User: How does this 66-residue minibinder sit on its target, a gamma-glutamylcyclotransferase AIG2-like domain-containing protein from Cetobacterium?

Target: MKIFVYGSLREGFFNFNKYINNAAKKIELGEVKGKLYAIKDQEYPALLEENGTVIGEIITVENCDLKAIDDMENYFGENNPNNEYNKVKKEIKNLETGEIEILDVYVYNITNPNFSYDNLIPVSSGDWKIFKK

Starting binder: MLPGETPEEFERREREFFRKLRFKMNAAGFSPEEEEQVIAIARANAEDYGPEDARRALEIFRRLRQ

Predicted structure:
């Protein structure tokens, strides 16, 4: 199965090593429509459904604990206003093959009571690896 | 602190952990007093400030809750 990640779950970050590395079989570059933001004082970003392009990785996995990833992302279920991230099906373009697939994306939940634009810093490249360099 | 981690790196990882834990406590409807109790439990019992530590802190709190 394939997953799409654009932030701290990407190869080279702590959460990749913790949740994905042992299950990962293949990693390919991909992109999704949206706007990437850094979150003030945090080591993980937010994707909002706004005009833009976000670069990420399409990871082929086997025996990956997806429920543990949902828990780390504070995704508690569909239509839950307390979610930090919602899981949303989006078209992902594989930048190595040109193919488009529909994959789940962790989209930052702007309806959460804790949400504020005051803590968001635009990442103009759309690429968390470039921003964290 | 993890091996090779600087104090600054540790502080950032700690902030992430407690921010993530706050979302879980908010989802559970905790009062500010209850949040402080869970935070104290997590600080006393955390091994690496991972998701297991958040789950453990919440379980300990539930056992103490009357």
């Amino acid at each position: 199965m394939k997953i799409f990640v654009y932030g701290s779950l990407r190869e080279g970050f702590f959460n990749f090593n913790k949740y994905i590395n042992n299950a990962a079989k293949k990693i390919e570059l991909g992109e999704v429509k949206g706007k990437l933001y850094a979150i003030k004082d945090q080591e993980y970003p937010a994707l909002l459904e706004e005009n833009g392009t976000v670069i990420g990785e399409i990871i082929t996995v086997e025996n990956c604990d997806l429920k543990a990833i949902d828990d780390m992302e504070n995704y508690f279920g569909e239509n839950n206003p307390n979610n930090e991230y919602n899981k949303v099906k989006k078209e992902i373009k594989n930048l190595e093959t040109g193919e488009i697939e529909i994959l789940d994306v962790y989209v930052y939940n702007i309806t959460n009571p804790n949400f504020s634009y005051d803590n968001l810093i635009p990442v103009s490249s759309g690429d968390w690896k470039i921003f964290k360099k | 602190m993890l091996p090779g981690e600087t104090p600054e790196e540790f502080e950032r990882r700690e902030r992430e952990f407690f921010r993530k834990l706050r979302f879980k406590m908010n989802a559970a409807g905790f009062s500010p007093e209850e949040e402080e109790q869970v935070i104290a439990i997590a600080r006393a019992n955390a091994e690496d400030y991972g998701p297991e530590d958040a789950r453990r802190a919440l379980e300990i709190f539930r056992r103490l809750r009357q």

Expert: Its first helix lies along the target's loops, from Asp41 and Tyr44 to Phe76 and Glu84, while its third helix reaches target Lys18. All structures and binding effects here are computed, not measured. Each variant modifies the template, the best design so far.

User: What does R19I/K24F/A27Q do?

Expert: Binder Arg19 hydrogen-bonds to target Tyr44 and Tyr108, Lys24 to target Asp71 and Asn74, and Ala27 touches target Phe76 and Asn82. Predicted affinity falls sharply, and no reliable pose emerges. Lost hydrogen bonds or crowding could be responsible.

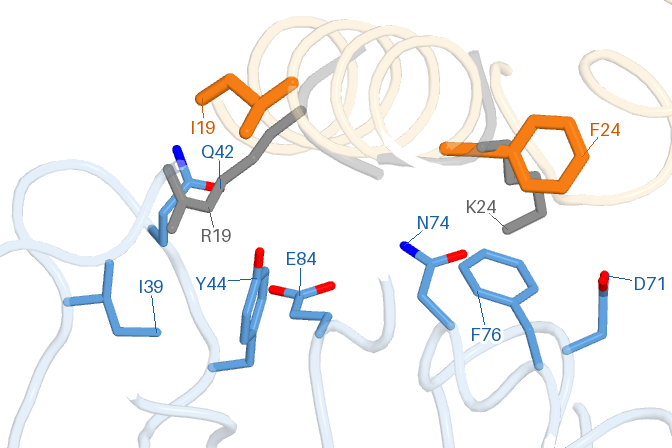
R19I/K24F overlaid on the template's pose near target Tyr44 and Asn74, with old side chains gray, new ones orange and target residues blue. These views use one predicted model apiece and draw its polar contacts as dashes; the description keeps to bonds found in a majority of the models.

User: And E16N/N26L?

Expert: Binder Glu16 rests on target Tyr44, and Asn26 grazes target Asn82 and Asn114. Predicted affinity holds about steady, so the template stays. Asn16 bonds to target Glu43's backbone and Leu26 meets target Pro113, perhaps offset by Ala27 leaving target Asn82.

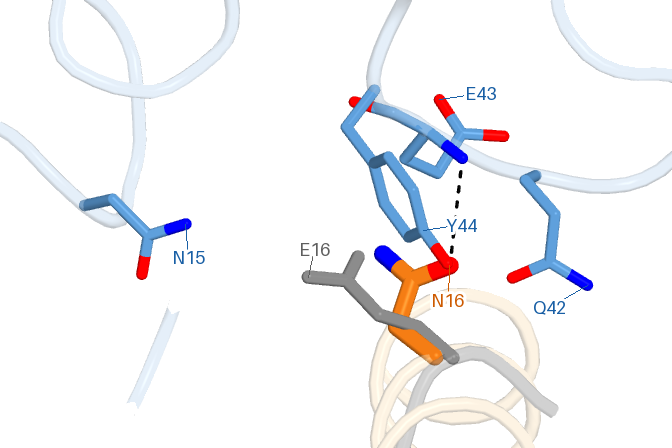
E16N beside target Glu43 and Tyr44.

User: What about R19H/D48Q?

Expert: Binder Arg19 touches target Gln42 besides bonding to both tyrosines; Asp48, in a binder loop, has no stable partner. The pair is expected to help and enters the template. His19 retains target Gln42 and Tyr44, and Lys24 gains a salt bridge to target Asp71. Gln48 remains unengaged, so the compact ring is the likelier cause, though it is not isolated.

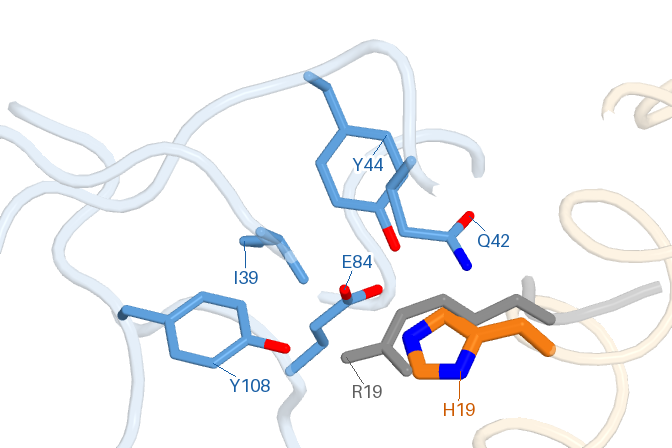
R19H among target Gln42, Tyr44 and Tyr108.

User: How does E16Q/P51N fare?

Expert: Binder Glu16 contacts target Glu43 and Tyr44, and Pro51 now touches target Met72. By the model, this variant is less likely to bind. Gln16 keeps those partners, but Asn51 finds none, and binder Lys24 and Arg55 lose salt bridges to target Asp71, which may explain the decline.

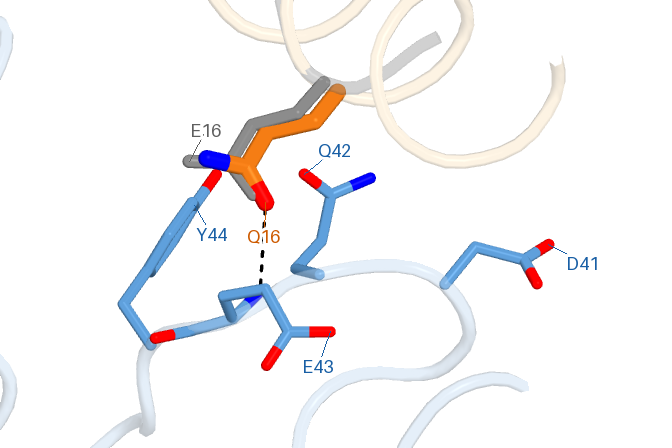
E16Q near target Gln42, Glu43 and Tyr44.

User: And E16Q/N26R/P51N?

Expert: This repeats those changes and also replaces binder Asn26, which hydrogen-bonds to target Asn114. Predicted affinity rises, making this the template. Arg26 keeps that bond, while Asn51 bonds to target Asp71 and touches target Met72. Only N26R separates this from the previous variant, so it earns the credit here, though its own contacts don't show why.

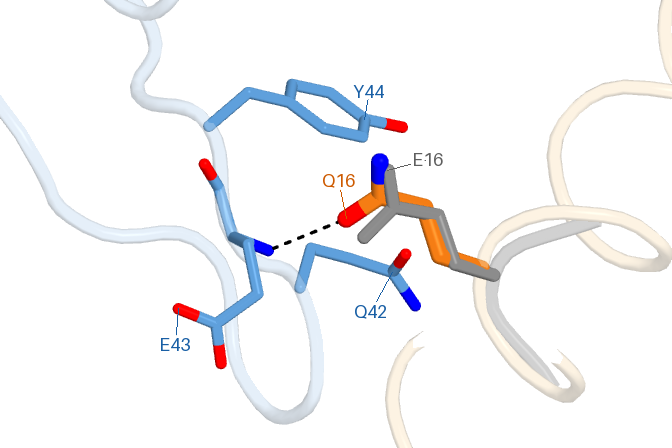
E16Q alongside target Gln42, Glu43 and Tyr44.

User: What comes of Q16K/F23L/N51I?

Expert: Binder Gln16 contacts target Gln42, Glu43 and Tyr44, Phe23 lies against target Asn74 and Glu84, and Asn51 holds target Asp71. The combination is expected to hurt badly, and its placement is uncertain. Losing the broad ring or either amide could contribute.

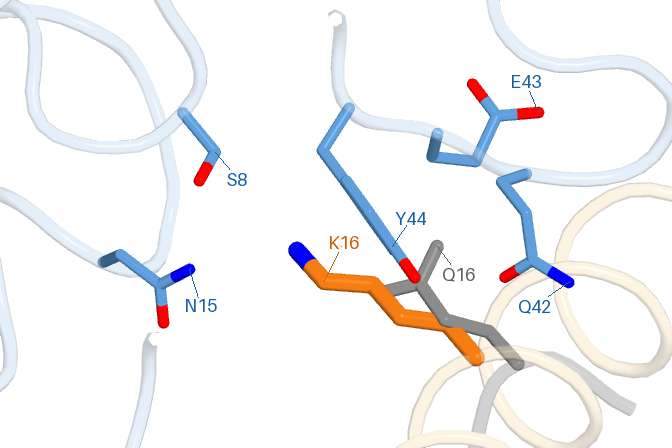
Q16K near target Asn15, Glu43 and Tyr44.

User: What about Q16E/H19G?

Expert: Binder Gln16 and His19 both touch target Gln42 and Tyr44. Predicted affinity falls. Glu16 turns to target Ser8 and Asn15, Gly19 hardly reaches anything, and Asn51 loses its bond to target Asp71. Glycine probably leaves a gap and loosens the helix.

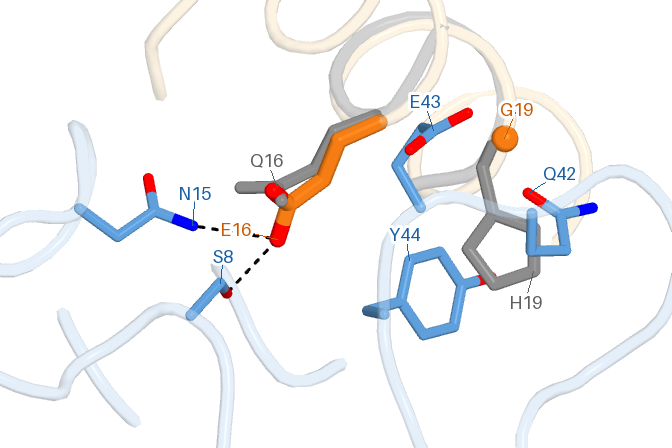
Q16E/H19G near target Ser8, Asn15 and Tyr44, with the old binder overlaid on the new pose.

User: And Q16E/H19R/N51L?

Expert: Binder Gln16, His19 and Asn51 hydrogen-bond to target Glu43, Tyr44 and Asp71, respectively. The model makes binding much less likely. Glu16 bonds to target Asn15 and Arg19 pairs with target Glu84, but Leu51 loses touch. The added polar contacts apparently cannot compensate.

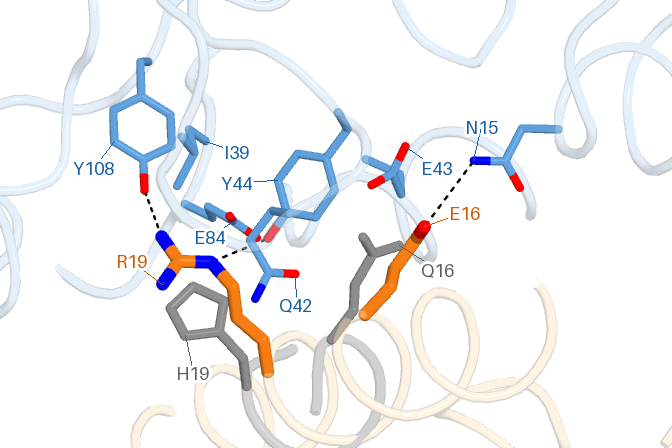
H19R/Q16E among target Asn15, Tyr44 and Glu84.

User: How about Q16Y/H19F?

Expert: Both outgoing residues lean on target Gln42 and Tyr44. These changes are expected to help, and both join the template. Tyr16 lies against target Phe14 and Tyr44 and hydrogen-bonds to target Asn15; Phe19 covers target Ile39, Gln42 and Tyr44. Together the rings probably bury more nonpolar surface.

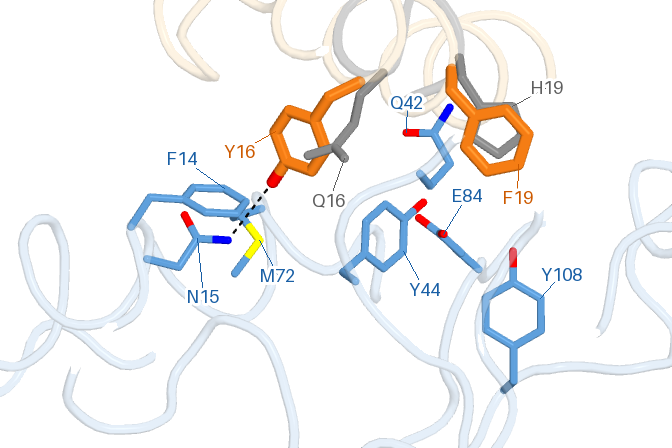
Q16Y/H19F among target Phe14, Asn15 and Tyr44.

User: What does Y16Q/N51L do?

Expert: Binder Tyr16 has those three partners, and Asn51 contacts target Asp71 and Met72. Predicted affinity falls steeply. Gln16 trades target Phe14 and Asn15 for Glu43, Leu51 disengages, and binder Arg55 loses target Asp71. Both helices seem to lose their grip.

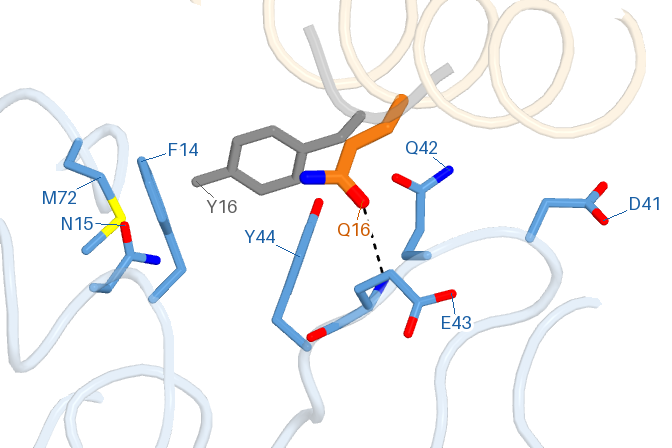
Y16Q near target Phe14, Glu43 and Tyr44.

User: And R12E/K20I/A27P?

Expert: Binder Arg12 touches target Glu43, Lys20 bonds to the target's Met72 backbone and pairs with its Glu84, and Ala27 meets target Phe76. Binding becomes far less likely by the model, which finds no dependable arrangement. Charge repulsion, a lost salt bridge and proline distorting the helix are all plausible causes.

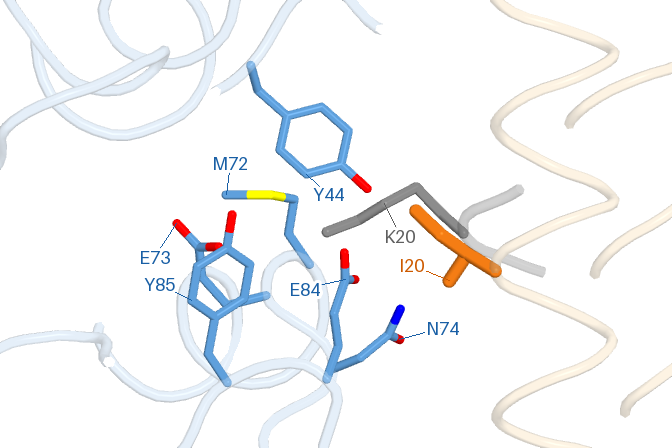
K20I overlaid on the template's pose near target Met72 and Glu84.

User: What about R12E/F23R/R55A?

Expert: Binder Arg12 meets target Glu43, Phe23 spans target Asn74, Glu84, Asn112 and Asn114, and Arg55 pairs with target Asp71. This is expected to hurt greatly. No convincing complex forms, possibly because the central ring and two positive charges near acidic partners disappear together.

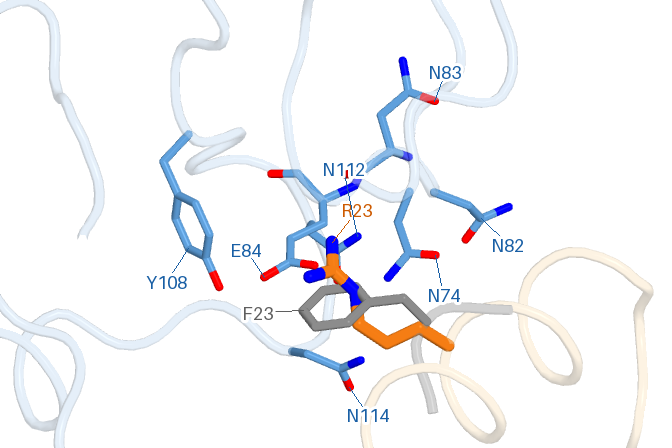
F23R overlaid on the template's pose near target Asn74, Glu84 and Asn112.

User: How does Y16T/R26H compare?

Expert: Binder Tyr16 reaches target Phe14, Asn15 and Tyr44, and Arg26 bonds to target Asn114. There is a large fall in predicted affinity. Thr16 contacts target Gln42 and Tyr44, His26 shifts to target Pro113, and binder Asn51 loses both partners. Threonine is probably too short to replace the ring.

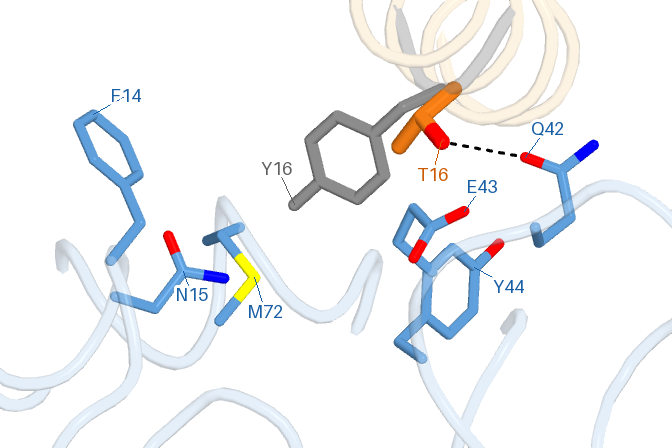
Y16T near target Phe14, Gln42 and Tyr44.

User: And F19L/R22L/R26Y?

Expert: Binder Phe19 covers target Ile39, Gln42 and Tyr44; Arg22 brushes target Asn114, to which Arg26 bonds. By the model, this variant is far less likely to bind, with no trustworthy pose. Losing the flat ring or the positive charges might matter.

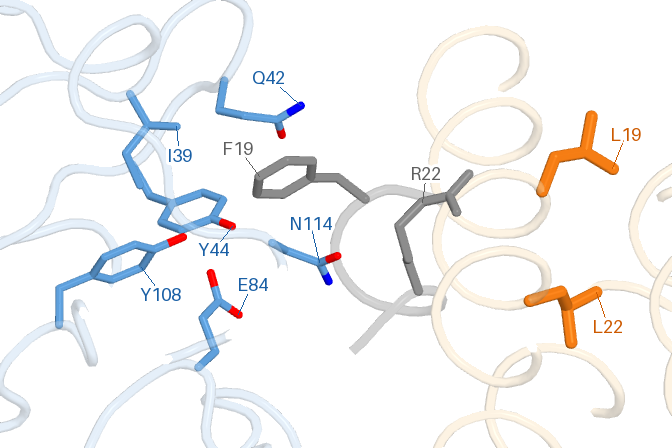
F19L/R22L overlaid on the template's pose near target Ile39, Tyr44 and Asn114.

User: What happens with F19R/K20R/R55E?

Expert: Binder Phe19 and Lys20 both touch target Tyr44, and Arg55 pairs with target Asp71. Predicted affinity falls a long way. Both new arginines form salt bridges with target Glu84, but the contact with target Ile39 goes and Glu55 has no partner. Lost packing and repulsion from target Asp71 may outweigh the new bridges.

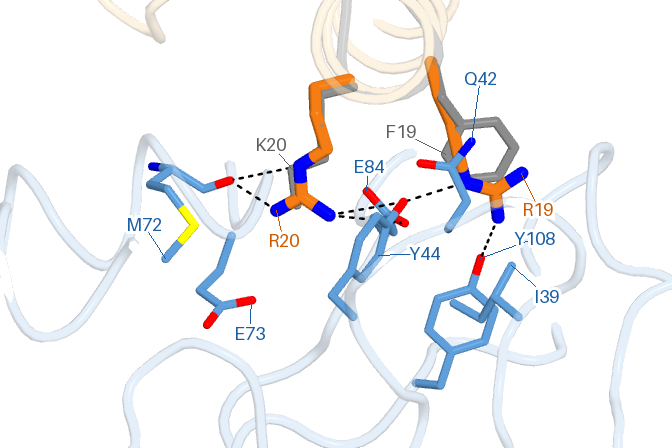
K20R/F19R among target Tyr44, Glu73 and Glu84.

User: How about K24R/R55D?

Expert: Binder Lys24 bonds to the target's Asn74 and Asp71 backbone, while Arg55 pairs with that same aspartate. The changes are expected to hurt severely. Arg24 keeps only a contact with target Phe76, Asp55 is unengaged, and binder Asn51 swings to target Tyr19. The polar network around target Asp71 appears to unravel.

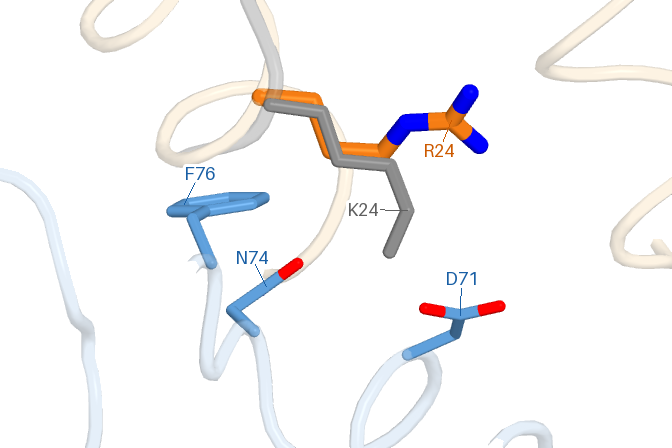
K24R near target Asp71, Asn74 and Phe76.

User: And R15Q/R26F/A27G?

Expert: Binder Arg15 bonds to target Asp41's backbone, Arg26 to target Asn114, and Ala27 nestles against target Phe76 and Asn82. Predicted affinity falls heavily, leaving the pose unresolved. Lost hydrogen bonds and a more flexible helix are possible reasons.

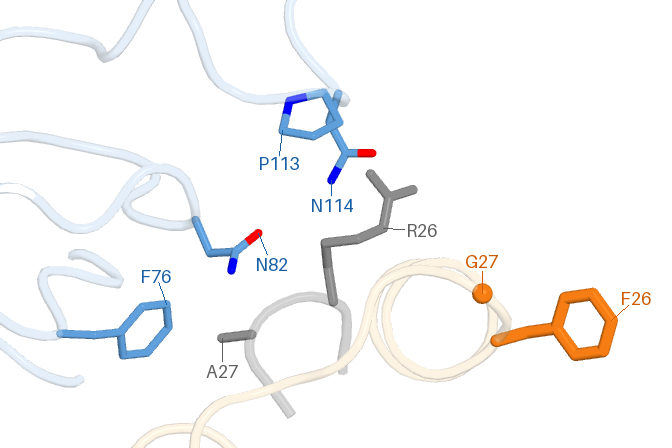
R26F/A27G overlaid on the template's pose near target Phe76, Asn82 and Asn114.

User: Which design comes out best?

Expert: The template carrying E16Y/R19F/N26R/D48Q/P51N, which has a confidently modelled interface and far higher predicted affinity than the start.

Its sequence: MLPGETPEEFERRERYFFFKLRFKMRAAGFSPEEEEQVIAIARANAEQYGNEDARRALEIFRRLRQ

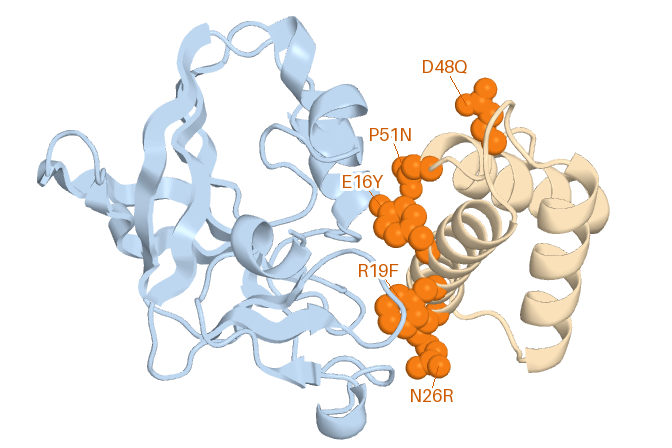
The final complex, with the target pale blue, the binder pale orange and side chains differing from the start as orange spheres.

User: What does this target want from a binder?

Expert: The predictions favor aromatic rings at binder positions 16 and 19, around target Tyr44: tyrosine reaching the target's Phe14 and Asn15, and phenylalanine its Ile39. Further along that helix, they favor keeping Lys20 for target Met72 and Glu84, Phe23 against target Asn74 and Glu84, and small Ala27 beside target Phe76, with arginine at 26 near target Asn114. Target Asp71 appears to want hydrogen-bond donors and positive charge, supplied by binder Lys24, Asn51 and Arg55.

They disfavor variants with acids at binder positions 12 or 55, leucine or isoleucine at 51, or glycine or proline within the first helix. Those changes all come with others, so their individual costs remain inferences. Extra salt bridges alone do not ensure higher predicted affinity when ring packing and the contacts around target Asp71 are lost.